Antibody variants against acyl dehydratase

A glutamate at the end of a short helix sits at the heart of this site on acyl dehydratase, where both chains of an antibody Fv converge. The light chain (LC) mostly faces the helix, and the heavy chain (HC) the neighboring loops. All structures here are modelled, and the effects on binding are computed from them rather than measured.

Target: MADDDPSSEVGGGRHPGMPVATVGDAAEASLRVTESTIDEFAALSGDENPIHLDESYAAETTFGGRVAHGMIAASVLSAAVAKLPGDIVYRAQDLSFERPVRPGDEVRATAEVVEELSGDRLRAETTARVDEAAVVTGGATVLSLPHGDGAADVQ

Starting antibody: VH: QVQLVQSGAEVKKPGSSVKVSCKASGGTFSNYYLHWVRQAPGQGLEWMGGIVPEFDLADYNQRFKGRVTITADESTSTAYMELSSLRSEDTAVYYCAREEYDGLRPLGIIYWGQGTLVTVSS VL: DIVMTQTPLSLSVTPGQPASISCRSSQSLVNYYGQNSLHWYLQKPGQSPQLLIYFVSNRASGVPDRFSGSGSGTDFTLKISRVEAEDVGVYYCMQRYSNPATFGQGTKLEIK

Co-folded model of the target and the binder:
Amino acid sequence: MADDDPSSEVGGGRHPGMPVATVGDAAEASLRVTESTIDEFAALSGDENPIHLDESYAAETTFGGRVAHGMIAASVLSAAVAKLPGDIVYRAQDLSFERPVRPGDEVRATAEVVEELSGDRLRAETTARVDEAAVVTGGATVLSLPHGDGAADVQ
Amino acid sequence: QVQLVQSGAEVKKPGSSVKVSCKASGGTFSNYYLHWVRQAPGQGLEWMGGIVPEFDLADYNQRFKGRVTITADESTSTAYMELSSLRSEDTAVYYCAREEYDGLRPLGIIYWGQGTLVTVSS
Amino acid sequence: DIVMTQTPLSLSVTPGQPASISCRSSQSLVNYYGQNSLHWYLQKPGQSPQLLIYFVSNRASGVPDRFSGSGSGTDFTLKISRVEAEDVGVYYCMQRYSNPATFGQGTKLEIK
Repeated sequence: MADDDPSSEVGGGRHPGMPVATVGDAAEASLRVTESTIDEFAALSGDENPIHLDESYAAETTFGGRVAHGMIAASVLSAAVAKLPGDIVYRAQDLSFERPVRPGDEVRATAEVVEELSGDRLRAETTARVDEAAVVTGGATVLSLPHGDGAADVQ
Repeated sequence: QVQLVQSGAEVKKPGSSVKVSCKASGGTFSNYYLHWVRQAPGQGLEWMGGIVPEFDLADYNQRFKGRVTITADESTSTAYMELSSLRSEDTAVYYCAREEYDGLRPLGIIYWGQGTLVTVSS
Repeated sequence: DIVMTQTPLSLSVTPGQPASISCRSSQSLVNYYGQNSLHWYLQKPGQSPQLLIYFVSNRASGVPDRFSGSGSGTDFTLKISRVEAEDVGVYYCMQRYSNPATFGQGTKLEIK
């Protein structure tokens, strides 16, 4: 069936291989951040900044204690985005780090498709929160590809 | 010049609560860790907790077991310490004290309030 | 909690003579960069505490050079090379290696 979105002026509608996700689609993911989570991320990423790893050093900083890598909370956005409909391909992500995350915090991320872009791309608004406070905000640009039925529609 | 001015002395009954204020002037409030330290008469110093005012992010000494609440109001450059379920052994002078930094390098707890005497008597 | 133990708890010193105060922690205070999170405060009679020494050996602004700190790991020392009348008060060591921050019991310094 042809694209039913008459507000689109591009090509008179959706093309074969149009995004599976649409405006209004949303998904969530969460992660409880522990000292172990932080240690594992440091080992994975190579970011060994002592503000994340050393309780004594971190206690002396303006944060008063260990804080998680900002990118840990940002990574939960990726998990939320991956749960949007379709085979998701990341094209871009912007991030603003609003508040620190402490060991013991649960990060809850949401992704909501808010705009269709040119080239079959979607913009999703992405936010990670601890309780009701945003810790990371931003937006993702993604493709949402159809999953083949076993005979690959290789793109 | 940074100054910390605390609220006045209080006399309280056992079982009640007290809220001590600490107003900062002459410098930046939000980015600097602020401590609460108490001293019972004739005794030593005891750390109660602290706060990162920008994020209202508090740390507590567990020996107070949730009887302490530390908050900050950036708009008034004021920190607060509330101690509930007061006991006679909570009679003490309560100090606020602020860290100083050179960039990210801590320079120690330099600025101290004048202290607030809280007397708990039955 | 990290226990901080000061010795002696009281000193009586003739003016011009040296004084030495020991502080021991129940565990190492060494952080990632090799710094020891051990600090010294003086509380003069009727006053709020004031910072003397931070990170073992760094004098706070305005602290006379007759005050010095040394030590590492679990054993730390504050020395006053020549005690003066204005040095009267109670001296505290404090750790900030981990929360809760803890103080030693205090060492009262008096002039003979």

Numbering is sequential along each chain. All edits are in the antibody, and residues without an HC or LC label belong to the target, including that glutamate, Glu60. Each design is built from and compared with the parent, the best design so far.

The first design combines HC Val52Asn with LC Tyr32Lys and is predicted to strengthen binding. Where the valine rests against Phe63, the asparagine lies against Thr62 and hydrogen bonds to its backbone. The lysine stays beside Asp54, a plausible charge match, but gives up the tyrosine's backbone hydrogen bond there and its contact with Pro50. Either edit could be responsible, and both carry forward.

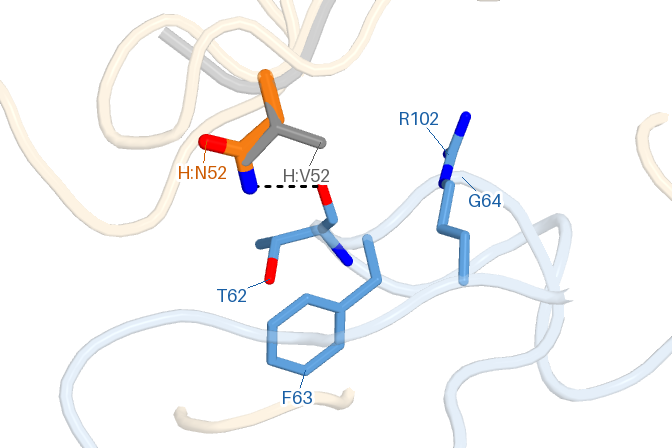
HC Val52Asn near Thr62, Phe63 and Gly64, with the old side chain gray, the new one orange and target residues blue. The close-ups each come from a single predicted structure, whose polar contacts are dashed; the text goes by what most predictions agree on, which may be fewer bonds.

HC Phe55Val is predicted to weaken binding sharply. The phenylalanine spans Phe63, Arg99 and Pro100, bridging two target loops. Valine keeps the backbone hydrogen bond to Arg99 but covers only Pro100, so the lost nonpolar contact is the likely cost. The parent stays.

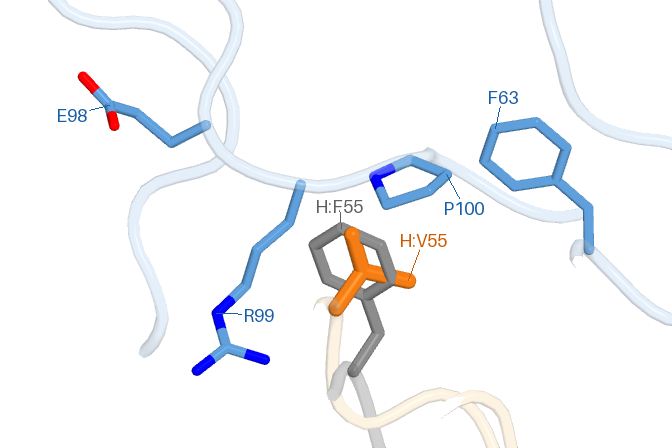
HC Phe55Val beside Phe63, Arg99 and Pro100.

Pairing HC Tyr33Ser with HC Leu104Trp also gives much weaker predicted binding, and neither is kept. Serine loses the tyrosine's contact with Gly64. Tryptophan adds Ile51 to the leucine's partners, Thr61 and Phe63, and the antibody shifts on the target. The missing ring, the added bulk or both may unsettle the fit.

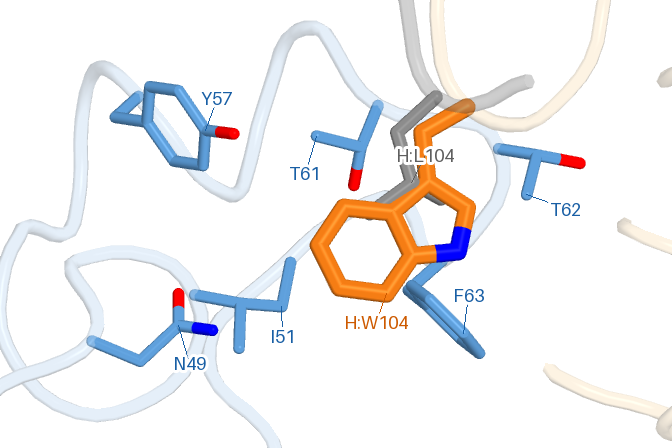
HC Leu104Trp near Ile51, Thr61 and Phe63.

With LC Tyr33Ser and LC Phe55Met, predicted binding is about unchanged, and the parent stands. The tyrosine's contact with Pro50 and Tyr57 dwindles to a graze of Tyr57, and methionine hardly reaches Glu60, which the phenylalanine leans on. New hydrogen bonds involving backbone, from LC Lys32 to Asp54 and LC Arg96 to Glu60, may compensate.

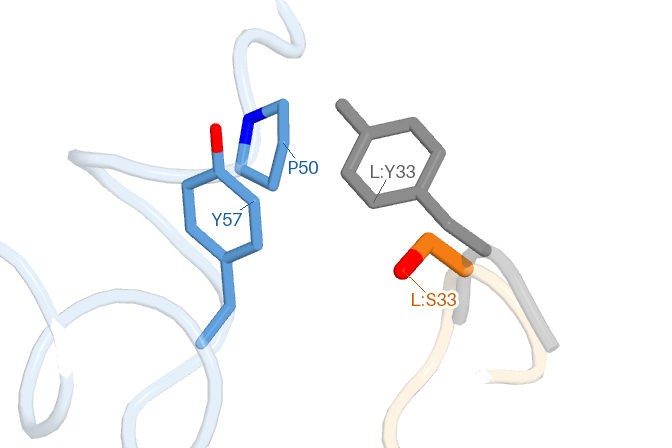
LC Tyr33Ser beside Pro50 and Tyr57.

LC Tyr33Gln is predicted to strengthen binding and joins the parent. Glutamine lies against Pro50 and Tyr57 as the tyrosine does, and adds side-chain and backbone hydrogen bonds with Asp54. Next door, LC Lys32 also gains a backbone bond to Asp54. The position seems to suit a side chain long enough to cover the rings, with an amide to offer the aspartate.

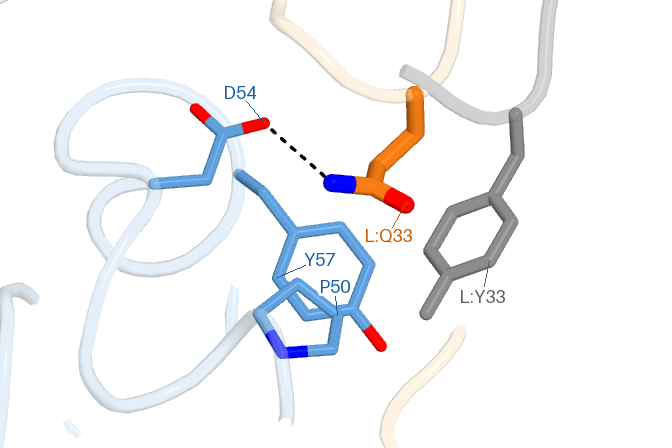
LC Tyr33Gln among Pro50, Asp54 and Tyr57.

HC Asp59Ser with HC Glu99Tyr leaves predicted binding much the same and is not adopted. Serine gives up the aspartate's salt bridge to Arg102. Tyrosine finds no stable partner, but it removes a negative charge from beside Glu60. A lost attraction and a relieved repulsion may cancel, though nearby contacts also rearrange.

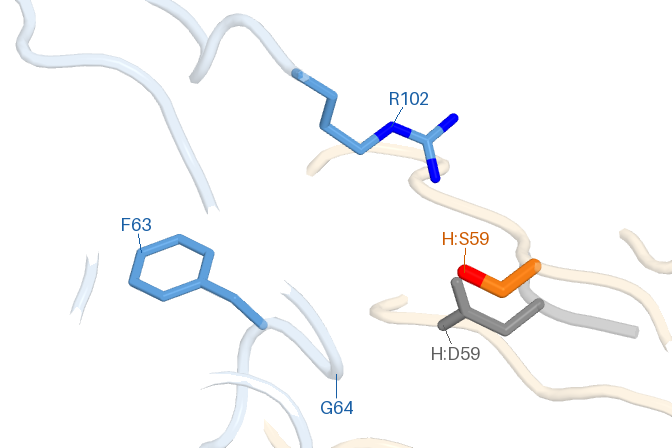
HC Asp59Ser near Phe63, Gly64 and Arg102.

Together, HC Tyr32Ser and HC Glu99Gln are predicted to strengthen binding, and both enter the parent. HC position 32 only brushes Thr62 before and after. Glutamine makes no lasting contact but removes the like charge near Glu60, this time with the Arg102 salt bridge intact. HC Pro106 settles against Glu60, and LC Asn31 against Ser56. Charge relief is a plausible explanation, although neither edit is tested alone.

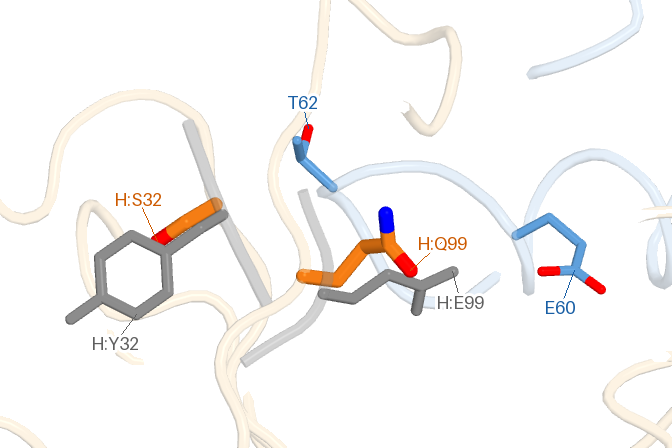
HC Glu99Gln and HC Tyr32Ser with Glu60 and Thr62.

The design carrying LC Lys32Tyr and LC Gln33Met is predicted to weaken binding and is set aside. Tyrosine keeps the lysine's contacts with Asp54 and adds Pro50, but has no positive charge. Methionine retains only Tyr57, losing Pro50 and the glutamine's hydrogen bonds to Asp54. This patch appears to prefer polar partners.

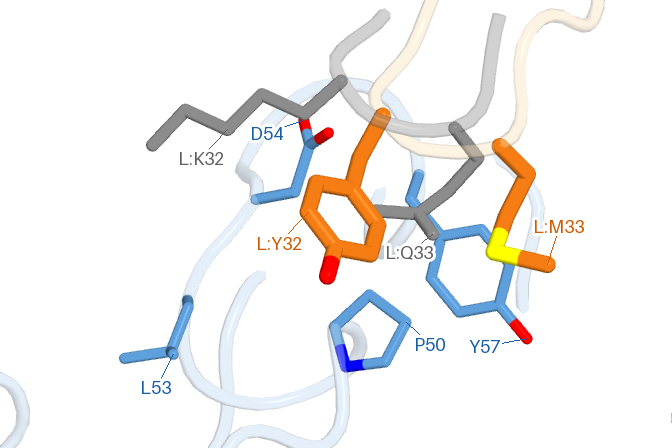
LC Gln33Met and LC Lys32Tyr near Pro50, Asp54 and Tyr57.

HC Leu104Met plus LC Tyr97Asn makes little predicted difference, so the parent is retained. In this background, neither side chain at HC position 104 holds on to the target. Asparagine preserves the backbone hydrogen bond to Ser56 and trades the tyrosine's packing there for a side-chain hydrogen bond, apparently an even exchange.

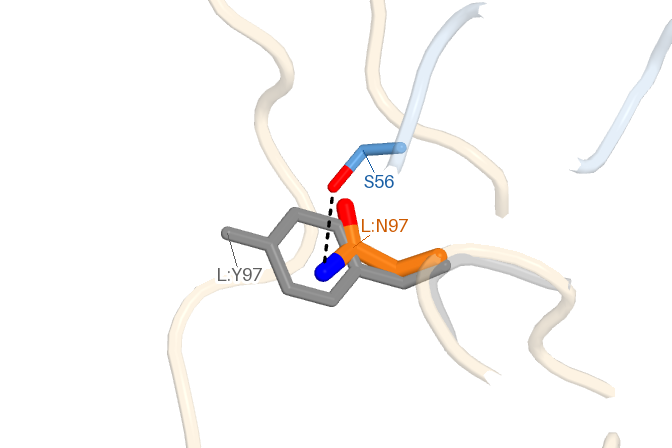
LC Tyr97Asn beside Ser56.

For LC Asn31Trp, the prediction is weaker binding. The asparagine simply touches Ser56, whereas tryptophan also bonds to its backbone and reaches Tyr57 and Glu60. However, LC Lys32 and LC Gln33 lose their backbone bonds to Asp54, and the glutamine leaves Pro50. The large ring probably gains its contacts at its neighbors' expense, and the asparagine stays.

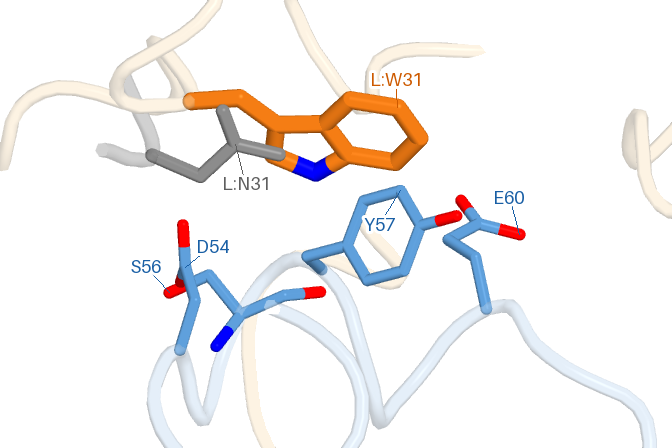
LC Asn31Trp near Asp54, Ser56, Tyr57 and Glu60.

HC Phe55Leu is predicted to weaken binding and is dropped. Leucine still reaches Phe63 and Pro100 but lets go of Arg99, whose backbone hydrogen bond passes to HC Asp56. Hydrophobicity alone seems insufficient, perhaps because a flat ring lies along the arginine better than a branched side chain can.

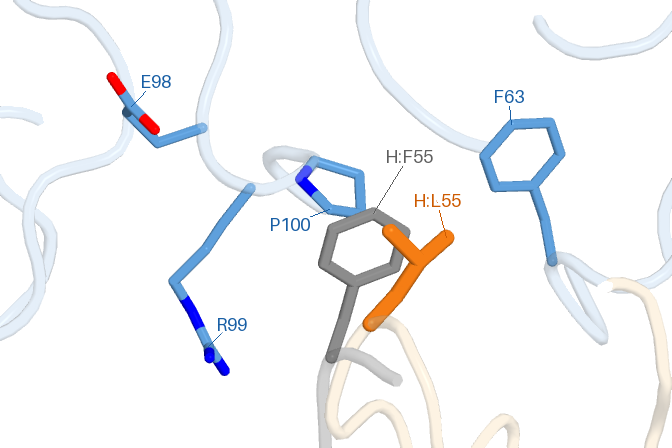
HC Phe55Leu beside Phe63, Arg99 and Pro100.

Combining HC Leu57Phe and LC Asn99Thr has essentially no predicted effect, and neither carries forward. Phenylalanine extends the leucine's Pro100 contact to Arg102, while HC Ala58 loses its backbone bond to that arginine, possibly offsetting the gain. The threonine gives up only a faint touch on Gly64.

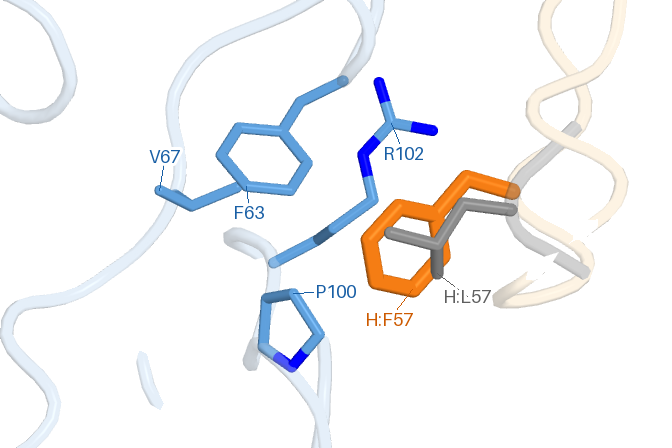
HC Leu57Phe near Pro100 and Arg102.

With HC Asn52His, binding is predicted to weaken, so asparagine remains. Histidine contacts both Thr62 and Phe63 but lacks the asparagine's hydrogen bond to the Thr62 backbone. Bonds from HC Ala58 to Arg102 and HC Tyr101 to Glu60 also disappear. As the starting valine lacks the Thr62 bond too, a compact amide looks the better match.

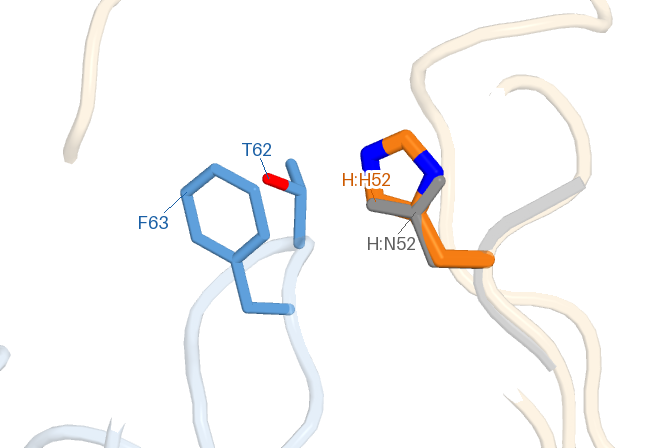
HC Asn52His beside Thr62 and Phe63.

HC Tyr101Glu is predicted to weaken binding and is not kept. The tyrosine lies along Glu60, Thr61 and Thr62, hydrogen bonding to the backbone of Glu60 and Thr61. Glutamate holds only Thr62. Besides covering less of the loop, it brings negative charge back toward Glu60, which may add to the penalty.

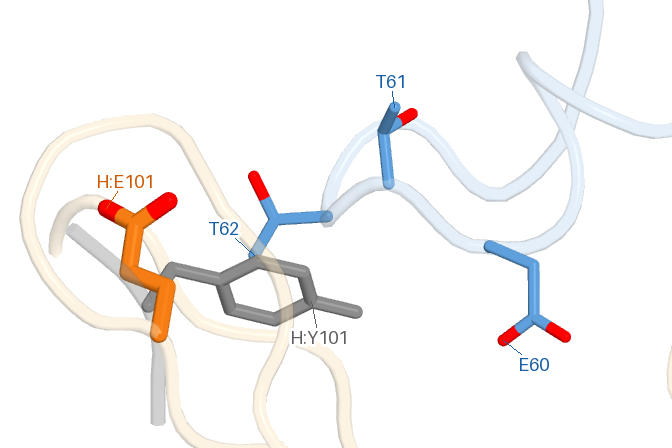
HC Tyr101Glu alongside Glu60, Thr61 and Thr62.

HC Tyr101Asn with LC Arg96Trp is predicted to weaken binding greatly, leaving the parent in place. Asparagine likewise keeps only Thr62 of the tyrosine's partners. Tryptophan sits against Ala59 and Glu60, but forfeits the arginine's hydrogen bond to the Ala59 backbone and its positive charge near Glu60. Disturbing both chains around that glutamate may explain the size of the loss.

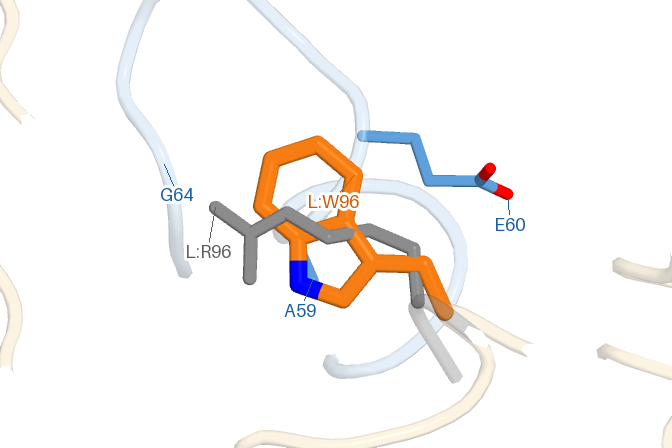
LC Arg96Trp near Ala59, Glu60 and Gly64.

A design with HC Phe55Trp and LC Gln33Tyr has weaker predicted binding and is passed over. Tryptophan keeps the phenylalanine's contacts and adds Glu98. Tyrosine still covers Pro50 and Tyr57 but drops the hydrogen bonds to Asp54. That reverses an earlier favorable edit, so the tryptophan's own effect is unclear.

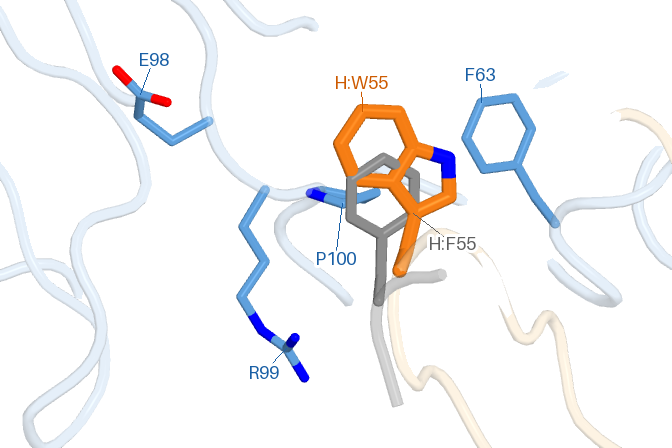
HC Phe55Trp beside Phe63, Glu98, Arg99 and Pro100.

When HC Phe55Trp comes with LC Phe55Lys instead, binding is again predicted to weaken, and the parent holds. Here tryptophan keeps Arg99 and Pro100 but misses Phe63. Lysine loses the LC phenylalanine's contact with Glu60 and forms no salt bridge, despite its complementary charge. Either loss could matter.

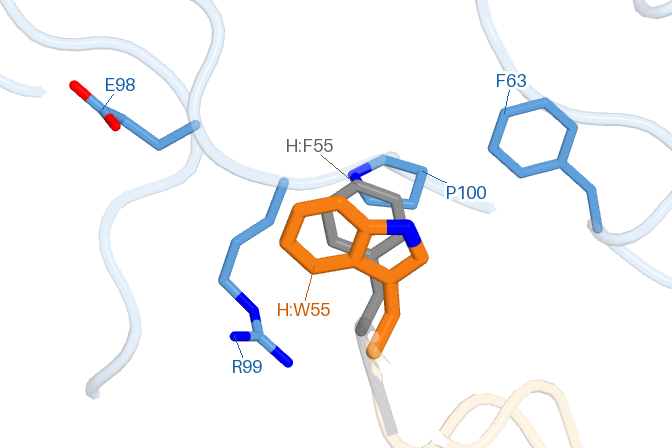
HC Phe55Trp with Phe63, Glu98, Arg99 and Pro100 around it.

The best design overall is the seventh, carrying HC Tyr32Ser, HC Val52Asn, HC Glu99Gln, LC Tyr32Lys and LC Tyr33Gln. It is predicted to bind far more strongly than the starting antibody.

Its sequence: VH: QVQLVQSGAEVKKPGSSVKVSCKASGGTFSNSYLHWVRQAPGQGLEWMGGINPEFDLADYNQRFKGRVTITADESTSTAYMELSSLRSEDTAVYYCARQEYDGLRPLGIIYWGQGTLVTVSS VL: DIVMTQTPLSLSVTPGQPASISCRSSQSLVNKQGQNSLHWYLQKPGQSPQLLIYFVSNRASGVPDRFSGSGSGTDFTLKISRVEAEDVGVYYCMQRYSNPATFGQGTKLEIK

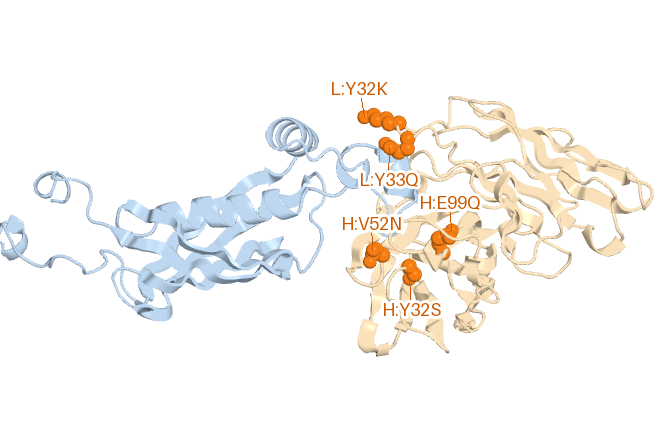
The whole final complex, with the target pale blue, the antibody pale orange and side chains that differ from the start as orange spheres.

Around Glu60, the predictions favor aromatic surfaces and hydrogen bond donors. HC Tyr101 and LC Arg96 bond to the target backbone, LC Ser37 and LC His39 bond to the glutamate, and HC Pro106 and LC Phe55 flank it. A neutral residue appears preferable at HC position 99.

Toward Asp54, they favor glutamine at LC position 33, with lysine beside it in the best design. Across the loops, they favor a small amide at HC position 52 for the Thr62 backbone and phenylalanine at HC position 55 to span Phe63, Arg99 and Pro100. HC Tyr33 over Gly64 and HC Asp59 opposite Arg102 look worth keeping, though that evidence comes from paired edits. The predictions argue against acidic side chains near Glu60, smaller aliphatic ones at HC position 55, and bulk that adds contact while costing hydrogen bonds, as at LC position 31 and HC position 52.